# Varying a minibinder against a 4Fe-4S dicluster protein

The target is a 4Fe-4S dicluster domain-containing protein from Thermoplasmata.

Target sequence: MPLELPYPPIFIRNEIRRGLSRIIQFIRHIPQPKYYKLFFHFIAMYVKAIPEKCCGCVMCEVVCSMKHWNVVNSYRSGIRVEKKNVIEDVPFVCSHGHLCNFECIDACKFDAMKKNDAGIVYVDYENCTGCRACERACPLHAVWIHEKKAYKCDLCGGDPECVKFCSQDALVVEV

Starting binder sequence: PNSAYLAYLKDPHDKRLVEYLQSYGFEILRVTAPDKDGNFIIYARRDGQDVRILFYRGRWEQVQ

Here is the predicted structure of the unmutated complex.
């Protein structure tokens, strides 16, 4: 955890971290608290939806598809706003393991659901067959199939376009 | 600018979308009046190609 936080300690006293790992043990042996904070921030990033603030404009779907595919297409977006009723709109976006156990990776039989060194889960479109196993497996309903390809958030490489464009602050970067 | 198409864009978020699209090289030619369910079409041109951007049942789709 960062040095500025009252918990957890700069050097690990306990192991109740999200996926406590060899990285935390490595940092424990190197007295560089500054880098420890920056390192965890980078690994822990995801887009958090705040449905209470969402107005249902779906601009996030547009900017996501434009950023990734150079077209306006909600069905090719890695974020999805569902209209639950006349007053509720809920954005669904991948948490990259913060709120799940990577069920999409375990379900994929084609090695198309991958996780990079930054902890970002992404789709390898050369391997994806559109079989829907990941769609069925995701407990957050944050991945879907359109025209035989899976679509989900990849954080835009760490600079999420949807967060920049949400006028209601219903999408925020969380660590 | 064709101010007639703005008469059908009542939602401030739709106006923001048009500005966003223009920044990506879309020229907005016409916008249809919304139907009873709020569906409408933006007729545009990009890179010399006519395109239609459909708003249907709460989602956006560019079609040819």
């Amino acid at each position: 955890m960062p040095l500025e936080l009252p918990y957890p300690p700069i050097f690990i006293r306990n192991e109740i971290r999200r996926g406590l790992s060899r990285i935390i043990q490595f940092i424990r042996h190197i007295p560089q608290p500054k880098y420890y904070k920056l390192f965890f921030h980078f690994i822990a990033m995801y887009v958090k939806a705040i449905p209470e603030k969402c107005c249902g404009c779906v601009m996030c779907e547009v900017v996501c598809s434009m950023k990734h595919w150079n077209v306006v297409n909600s069905y090719r977006s890695g974020i999805r706003v569902e209209k639950k009723n006349v007053i509720e709109d809920v954005p669904f976006v991948c948490s990259h393991g913060h709120l799940c156990n990577f069920e999409c990776i375990d379900a994929c039989k084609f090695d198309a659901m991958k996780k990079n060194d930054a902890g970002i889960v992404y789709v390898d479109y050369e391997n994806c067959t559109g079989c829907r196993a990941c769609e069925r497996a995701c407990p957050l309903h944050a991945v879907w199939i359109h025209e035989k390809k899976a679509y989900k958030c990849d954080l835009c490489g760490g600079d999420p376009e949807c967060v920049k464009f949400c006028s209601q602050d219903a999408l925020v970067v969380e660590v | 600018p064709n101010s007639a198409y703005l008469a059908y864009l009542k939602d401030p978020h739709d106006k923001r979308l048009v500005e966003y699209l223009q920044s990506y090289g879309f020229e907005i030619l016409r916008v249809t009046a919304p139907d009873k369910d709020g569906n409408f079409i933006i007729y545009a041109r990009r890179d010399g190609q006519d395109v239609r951007i459909l708003f249907y049942r709460g989602r956006w789709e560019q079609v040819q």

All the structures and binding outcomes here are computed predictions, not measurements.

## 1. Trp60 to Gln, Gln62 to Tyr

The first design changes Trp60 to Gln and Gln62 to Tyr in the binder's fourth strand, and it ranks far worse than the start. Originally, Trp60 rests against the target's Val62 and Val72, while the backbones of binder positions 60 and 62 hydrogen-bond to those of target Ser74 and Val72. The variant cannot be placed on the target with confidence. Losing a large aromatic ring beside two valines is a plausible cause, though either change could be responsible. The start remains the running best.

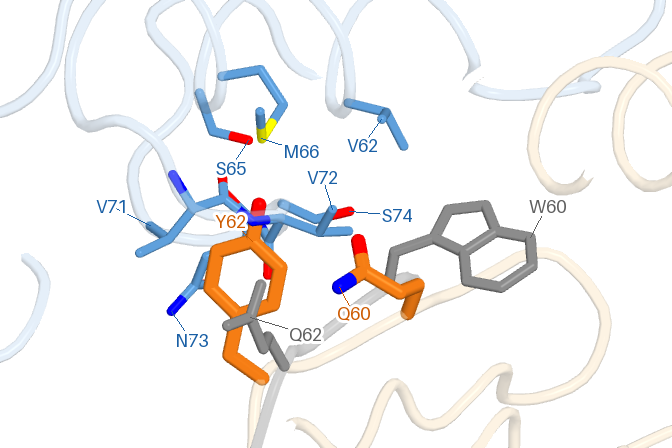
Trp60 to Gln and Gln62 to Tyr are laid onto the earlier pose, with old side chains gray, new ones orange and target residues, including Val62, Val72 and Ser74, blue. Each close-up shows one of several predicted models, with close polar atoms joined by dashes; some don't hold up in repeat predictions, and the text doesn't count them.

## 2. Trp60 to Asn, Glu61 to Lys

With its Trp60 changed to Asn and its Glu61 to Lys, the design is far less likely to bind, by the model. The binder's Glu61 only grazes target Val72, Asn73 and Tyr75, so suspicion falls more on position 60, where a small, polar asparagine could hardly cover the valines as tryptophan does. The charge reversal may also matter, and there is no reliable pose to check.

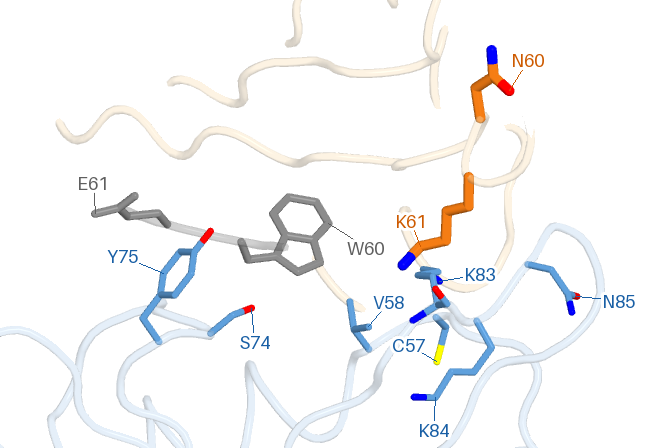
Trp60 to Asn and Glu61 to Lys are overlaid on the earlier pose, near target Val58, Ser74 and Tyr75.

## 3. Thr32 to Gln, Ile53 to Leu

Changing Thr32 to Gln and Ile53 to Leu gives a better predicted binder. Position 32 lies in a loop and makes no lasting target contact with either residue. Position 53, in the third strand, touches target Val72 both before and after. Leucine branches farther from the backbone than isoleucine and may fit there more comfortably, but the contacts do not explain the gain. Both changes carry forward into the new running best.

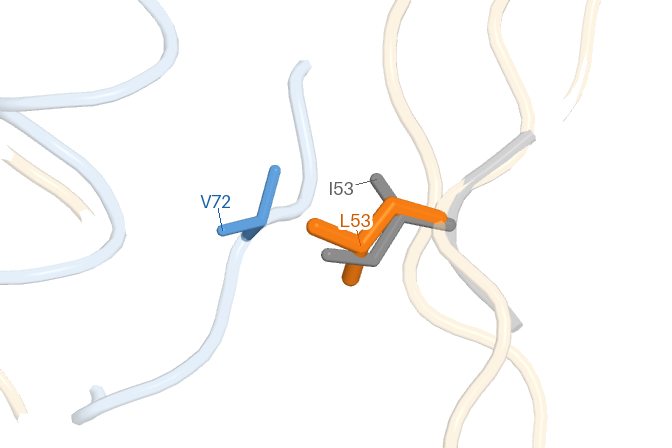
Ile53 to Leu is shown beside target Val72.

## 4. Leu21 to Phe, Phe55 to Asn, Arg59 to Tyr

This design combines Leu21 to Phe, Phe55 to Asn and Arg59 to Tyr, and ranks far below the running best. In the binder's second helix, Phe21 reaches target Val62 and Val72, where leucine only brushed the latter. In the third strand, however, Asn55 gives up phenylalanine's contact with target Val58.

Arg59, in the fourth strand, forms salt bridges with the target's Glu61 and Glu82. Tyrosine occupies much the same site and keeps a hydrogen bond to the backbone of target Val81, but it has no positive charge to offer. The lost salt bridges and hydrophobic contact probably outweigh anything Phe21 adds.

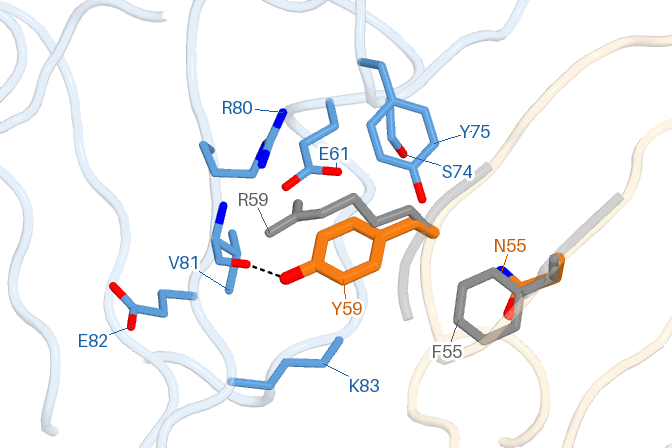
Arg59 to Tyr and Phe55 to Asn appear with target residues including Glu61, Arg80, Val81 and Glu82.

## 5. Arg46 to Leu, Arg59 to Phe, Gln62 to Val

After Arg46 to Leu, Arg59 to Phe and Gln62 to Val, the design is expected to be a much weaker binder. In the running best, Arg46 in the second strand hydrogen-bonds to target Asn70, Arg59 pairs with the target's glutamates, and Gln62 bonds to the backbone of target Val72. Hydrophobic side chains can supply neither the charges nor the side-chain hydrogen bonds, which may be why the model finds no convincing way to dock the variant.

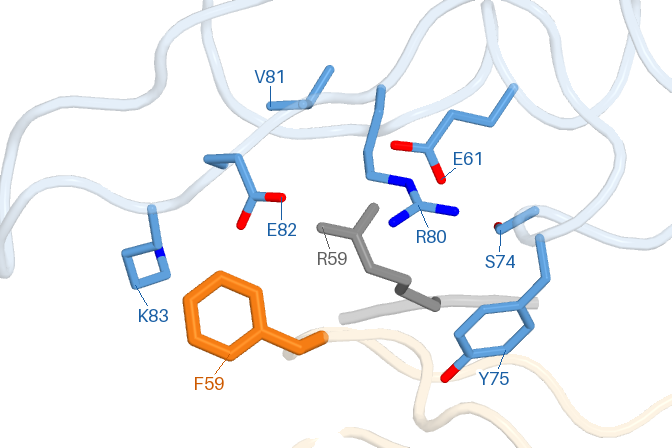
Arg59 to Phe is superimposed on the earlier pose, among target Glu61, Tyr75, Arg80 and Glu82.

## 6. Arg59 to Glu, Gln62 to Met

Pairing Arg59 to Glu with Gln62 to Met makes a poorer predicted binder. The new Glu59 finds a salt bridge with target Arg80 and a hydrogen bond with target Ser74, but it loses arginine's salt bridges and puts a negative charge near the target's Glu61. Met62 keeps the backbone pairing with target Val72 while dropping glutamine's side-chain hydrogen bond. The site around binder position 59 offers partners for either charge and seems to prefer a positive one, though Met62 may share the blame.

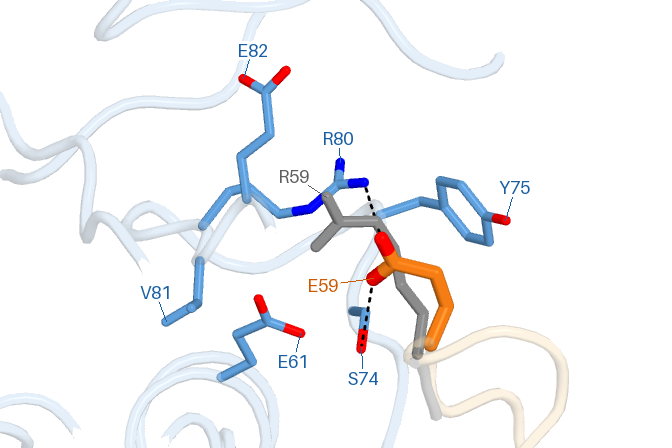
Arg59 to Glu is shown with target Glu61, Ser74, Arg80 and Glu82.

## 7. Tyr24 to Ala, Arg46 to Ser

With Tyr24 changed to Ala and Arg46 to Ser, the design ranks about the same as the running best. Tyr24, in the second helix, leans on target Met66, which alanine scarcely reaches. Ser46 loses the hydrogen bonds to target Asn70, and the binder's Arg16 shifts its packing from target Phe165 to Ser167. Neither large side chain appears essential, perhaps because water readily replaces polar contacts like those of Arg46. The changes are not kept.

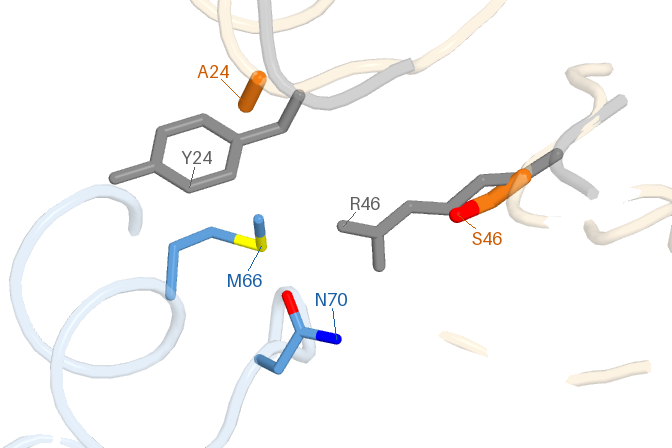
Tyr24 to Ala and Arg46 to Ser are drawn with target Met66 and Asn70.

## 8. Leu17 to Ile, Tyr20 to Phe, Tyr24 to Gln

Three changes along the second helix, Leu17 to Ile, Tyr20 to Phe and Tyr24 to Gln, leave predicted binding about level. Ile17 holds on to target Met59 but loses Val62, and Gln24 still meets target Met66. Phe20 covers the same hydrophobic target patch as tyrosine: Met59, Val62, Val63, Met66 and Phe165. That suggests the ring matters more than its hydroxyl. Design 3 stays the running best.

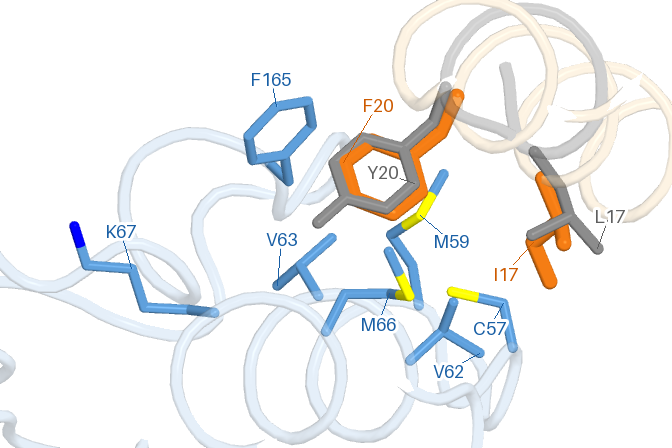
Tyr20 to Phe and Leu17 to Ile face target Met59, Val62, Val63, Met66 and Phe165.

## 9. Tyr24 to Asn, Tyr56 to Ile

The design carrying Tyr24 to Asn and Tyr56 to Ile ranks higher. Asn24 keeps the contact with target Met66, and position 56, in the third strand, has no steady partner on the target in either form. The new contacts arise elsewhere: binder His13 hydrogen-bonds to target Gln168, Arg16 touches target Ser167, and Phe26 reaches target Val72. The binder may be settling a little differently, though neither change can be credited alone. This becomes the running best.

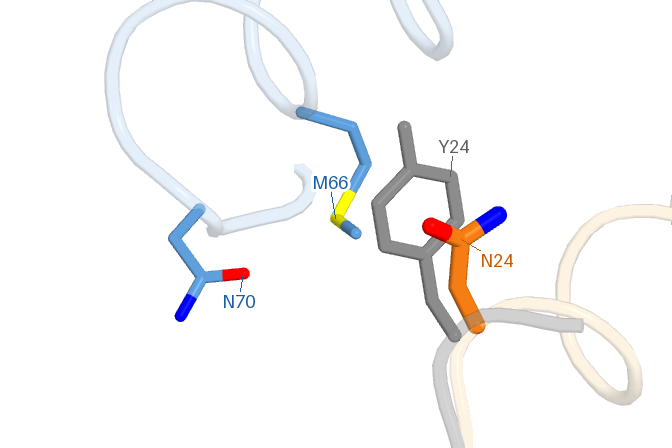
Tyr24 to Asn is shown next to target Met66 and Asn70.

## 10. Gly58 to Leu, Arg59 to Tyr, Gln62 to Leu

Gly58 to Leu, Arg59 to Tyr and Gln62 to Leu together yield a far poorer predicted binder. No trustworthy pose emerges. The new side chains cannot reproduce the salt bridges of Arg59 or the side-chain hydrogen bond of Gln62. Gly58, which only skims target Val58 and Glu61, sits in the loop before the fourth strand, where glycine's flexibility may help the chain turn.

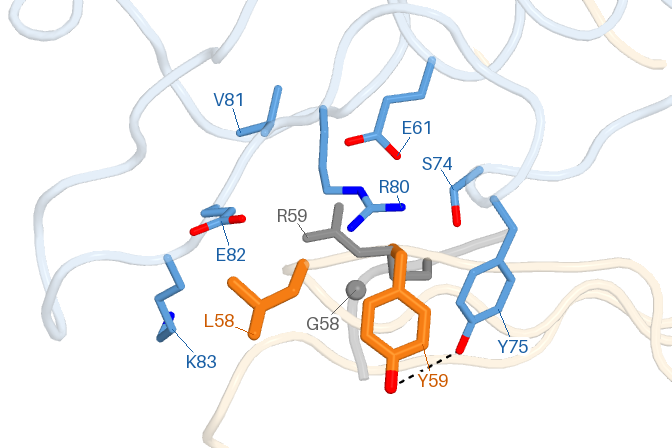
Arg59 to Tyr and Gly58 to Leu appear near target Glu61, Tyr75, Arg80 and Glu82.

## 11. Lys15 to Arg, Tyr20 to Phe

Changing Lys15 to Arg and Tyr20 to Phe leaves the design about as likely to bind, by the model. Position 15, in the second helix, stays positive and makes no persistent target contact. Phe20 again matches tyrosine's contacts across the hydrophobic patch, supporting the idea that the hydroxyl is dispensable. Design 9 remains the running best.

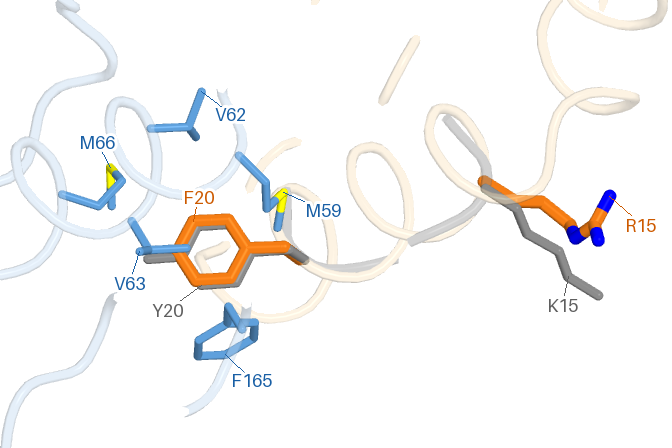
Tyr20 to Phe and Lys15 to Arg are drawn with target Met59, Val62, Val63, Met66 and Phe165.

## 12. Tyr20 to Val, Glu61 to Arg

With the binder's Tyr20 changed to Val and its Glu61 to Arg, the design ranks lower. Valine still reaches target Val63 and Phe165 but loses Met59, Val62 and Met66. Arg61 settles against target Tyr75, while His13 loses its hydrogen bond to target Gln168. The likeliest reading is that valine, though hydrophobic, is too small to span the patch, but an effect of Arg61 cannot be excluded.

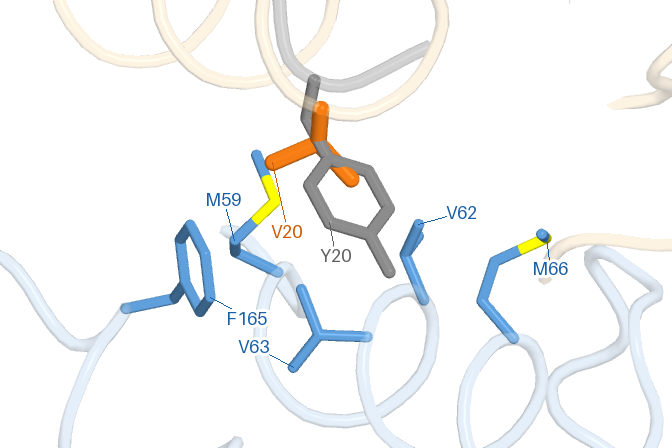
Tyr20 to Val is shown opposite target Met59, Val62, Val63, Met66 and Phe165.

## 13. Lys15 to Arg, Asn24 to Met, Gln32 to Thr

This design makes Lys15 to Arg, Asn24 to Met and Gln32 to Thr, and is expected to be a stronger binder. Of the three positions, only 24 steadily touches the target, meeting Met66 before and after. A flexible, nonpolar methionine plausibly suits that neighbor better than asparagine does, although the change is not tested alone. Binder His13 loses its hydrogen bonds to target Ser167 and Gln168, so these seem dispensable. All three changes enter the running best, returning position 32 to its starting residue.

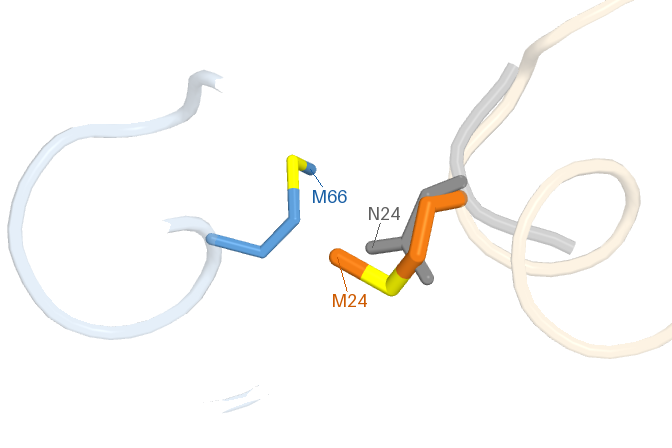
Asn24 to Met is shown beside target Met66.

## 14. Arg16 to Tyr, Leu17 to Phe

Arg16 to Tyr and Leu17 to Phe, both in the second helix, produce a design that ranks worse. Tyr16 keeps the hydrogen bond to the backbone of target Phe165 and adds contact with Met59. Phe17 touches target Met59 and Val62 just as leucine does, and His13 regains its bond to target Gln168. These contacts do not account for the drop; crowding by the rings or the lost charge might.

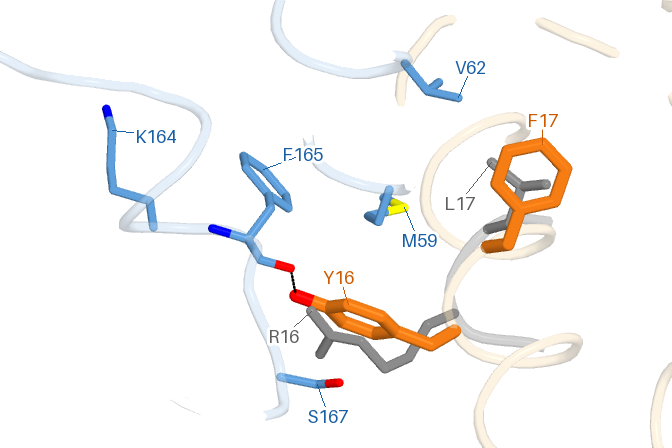
Arg16 to Tyr and Leu17 to Phe appear with target Met59, Val62, Phe165 and Ser167.

## 15. Leu17 to Ile, Tyr20 to Trp, Gly58 to Trp

After Leu17 to Ile, Tyr20 to Trp and Gly58 to Trp, the model rates the design much less likely to bind. Its position on the target is uncertain. Ile17 is tolerated in design 8, which points toward the tryptophans. One may be too bulky for the hydrophobic patch that Tyr20 covers, and the other may strain the binder loop beside target Val58.

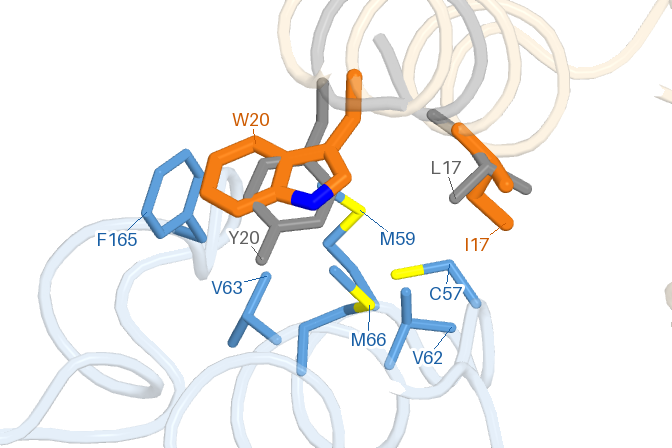
Tyr20 to Trp and Leu17 to Ile are laid onto the earlier pose, near target Met59, Val62, Met66 and Phe165.

## 16. Phe26 to Tyr, Leu53 to Gly, Arg59 to Tyr

Combining Phe26 to Tyr, Leu53 to Gly and Arg59 to Tyr gives a design that ranks far lower. In the running best, the loop residue Phe26 lies against target Met66 and Val72, and Leu53 also touches that valine. The variant has no dependable pose, but each change has a plausible cost: a hydroxyl among nonpolar neighbors, a gap and a floppier strand at position 53, and no salt bridges from position 59.

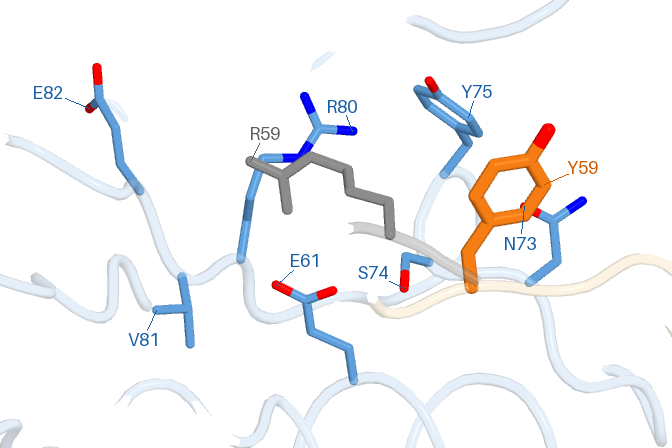
Arg59 to Tyr is shown among target Glu61, Ser74, Tyr75, Arg80 and Glu82.

## What the target wants from a binder

Design 13 is the best overall. It ranks far better than the start, and its interface is predicted with confidence. Its net changes are Lys15 to Arg, Tyr24 to Met, Ile53 to Leu and Tyr56 to Ile.

Final binder sequence: PNSAYLAYLKDPHDRRLVEYLQSMGFEILRVTAPDKDGNFIIYARRDGQDVRLLFIRGRWEQVQ

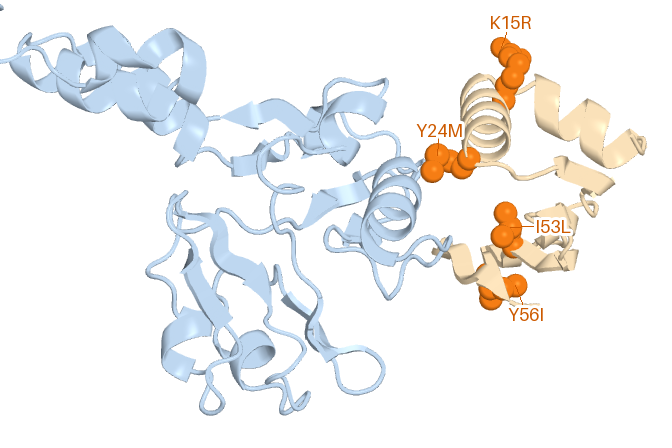
The final complex has the target in pale blue and the binder in pale orange, with side chains that differ from the start as orange spheres.

Every design changes several residues, so preferences at single positions are inferences. The predictions favor a fourth strand that pairs with the target backbone at Val72 and Ser74. On that strand they favor a positive Arg59 for target Glu61 and Glu82, a large aromatic Trp60 over target Val62 and Val72, and a hydrogen-bonding Gln62.

In the second helix, they favor tyrosine or phenylalanine at position 20 to span the target's hydrophobic patch, with leucine or isoleucine at 17. Position 24 is tolerant, with methionine in the best design, and Arg46 in the second strand appears optional. The binder's nonpolar Phe26 and Leu53 complete the cover of target Val72.

The predictions disfavor designs that remove the positive charge at binder position 59, make 55 or 60 polar, put bulk in place of Gly58, or add aromatic rings at both 16 and 17. At position 20, they argue against a side chain as small as valine or as large as tryptophan.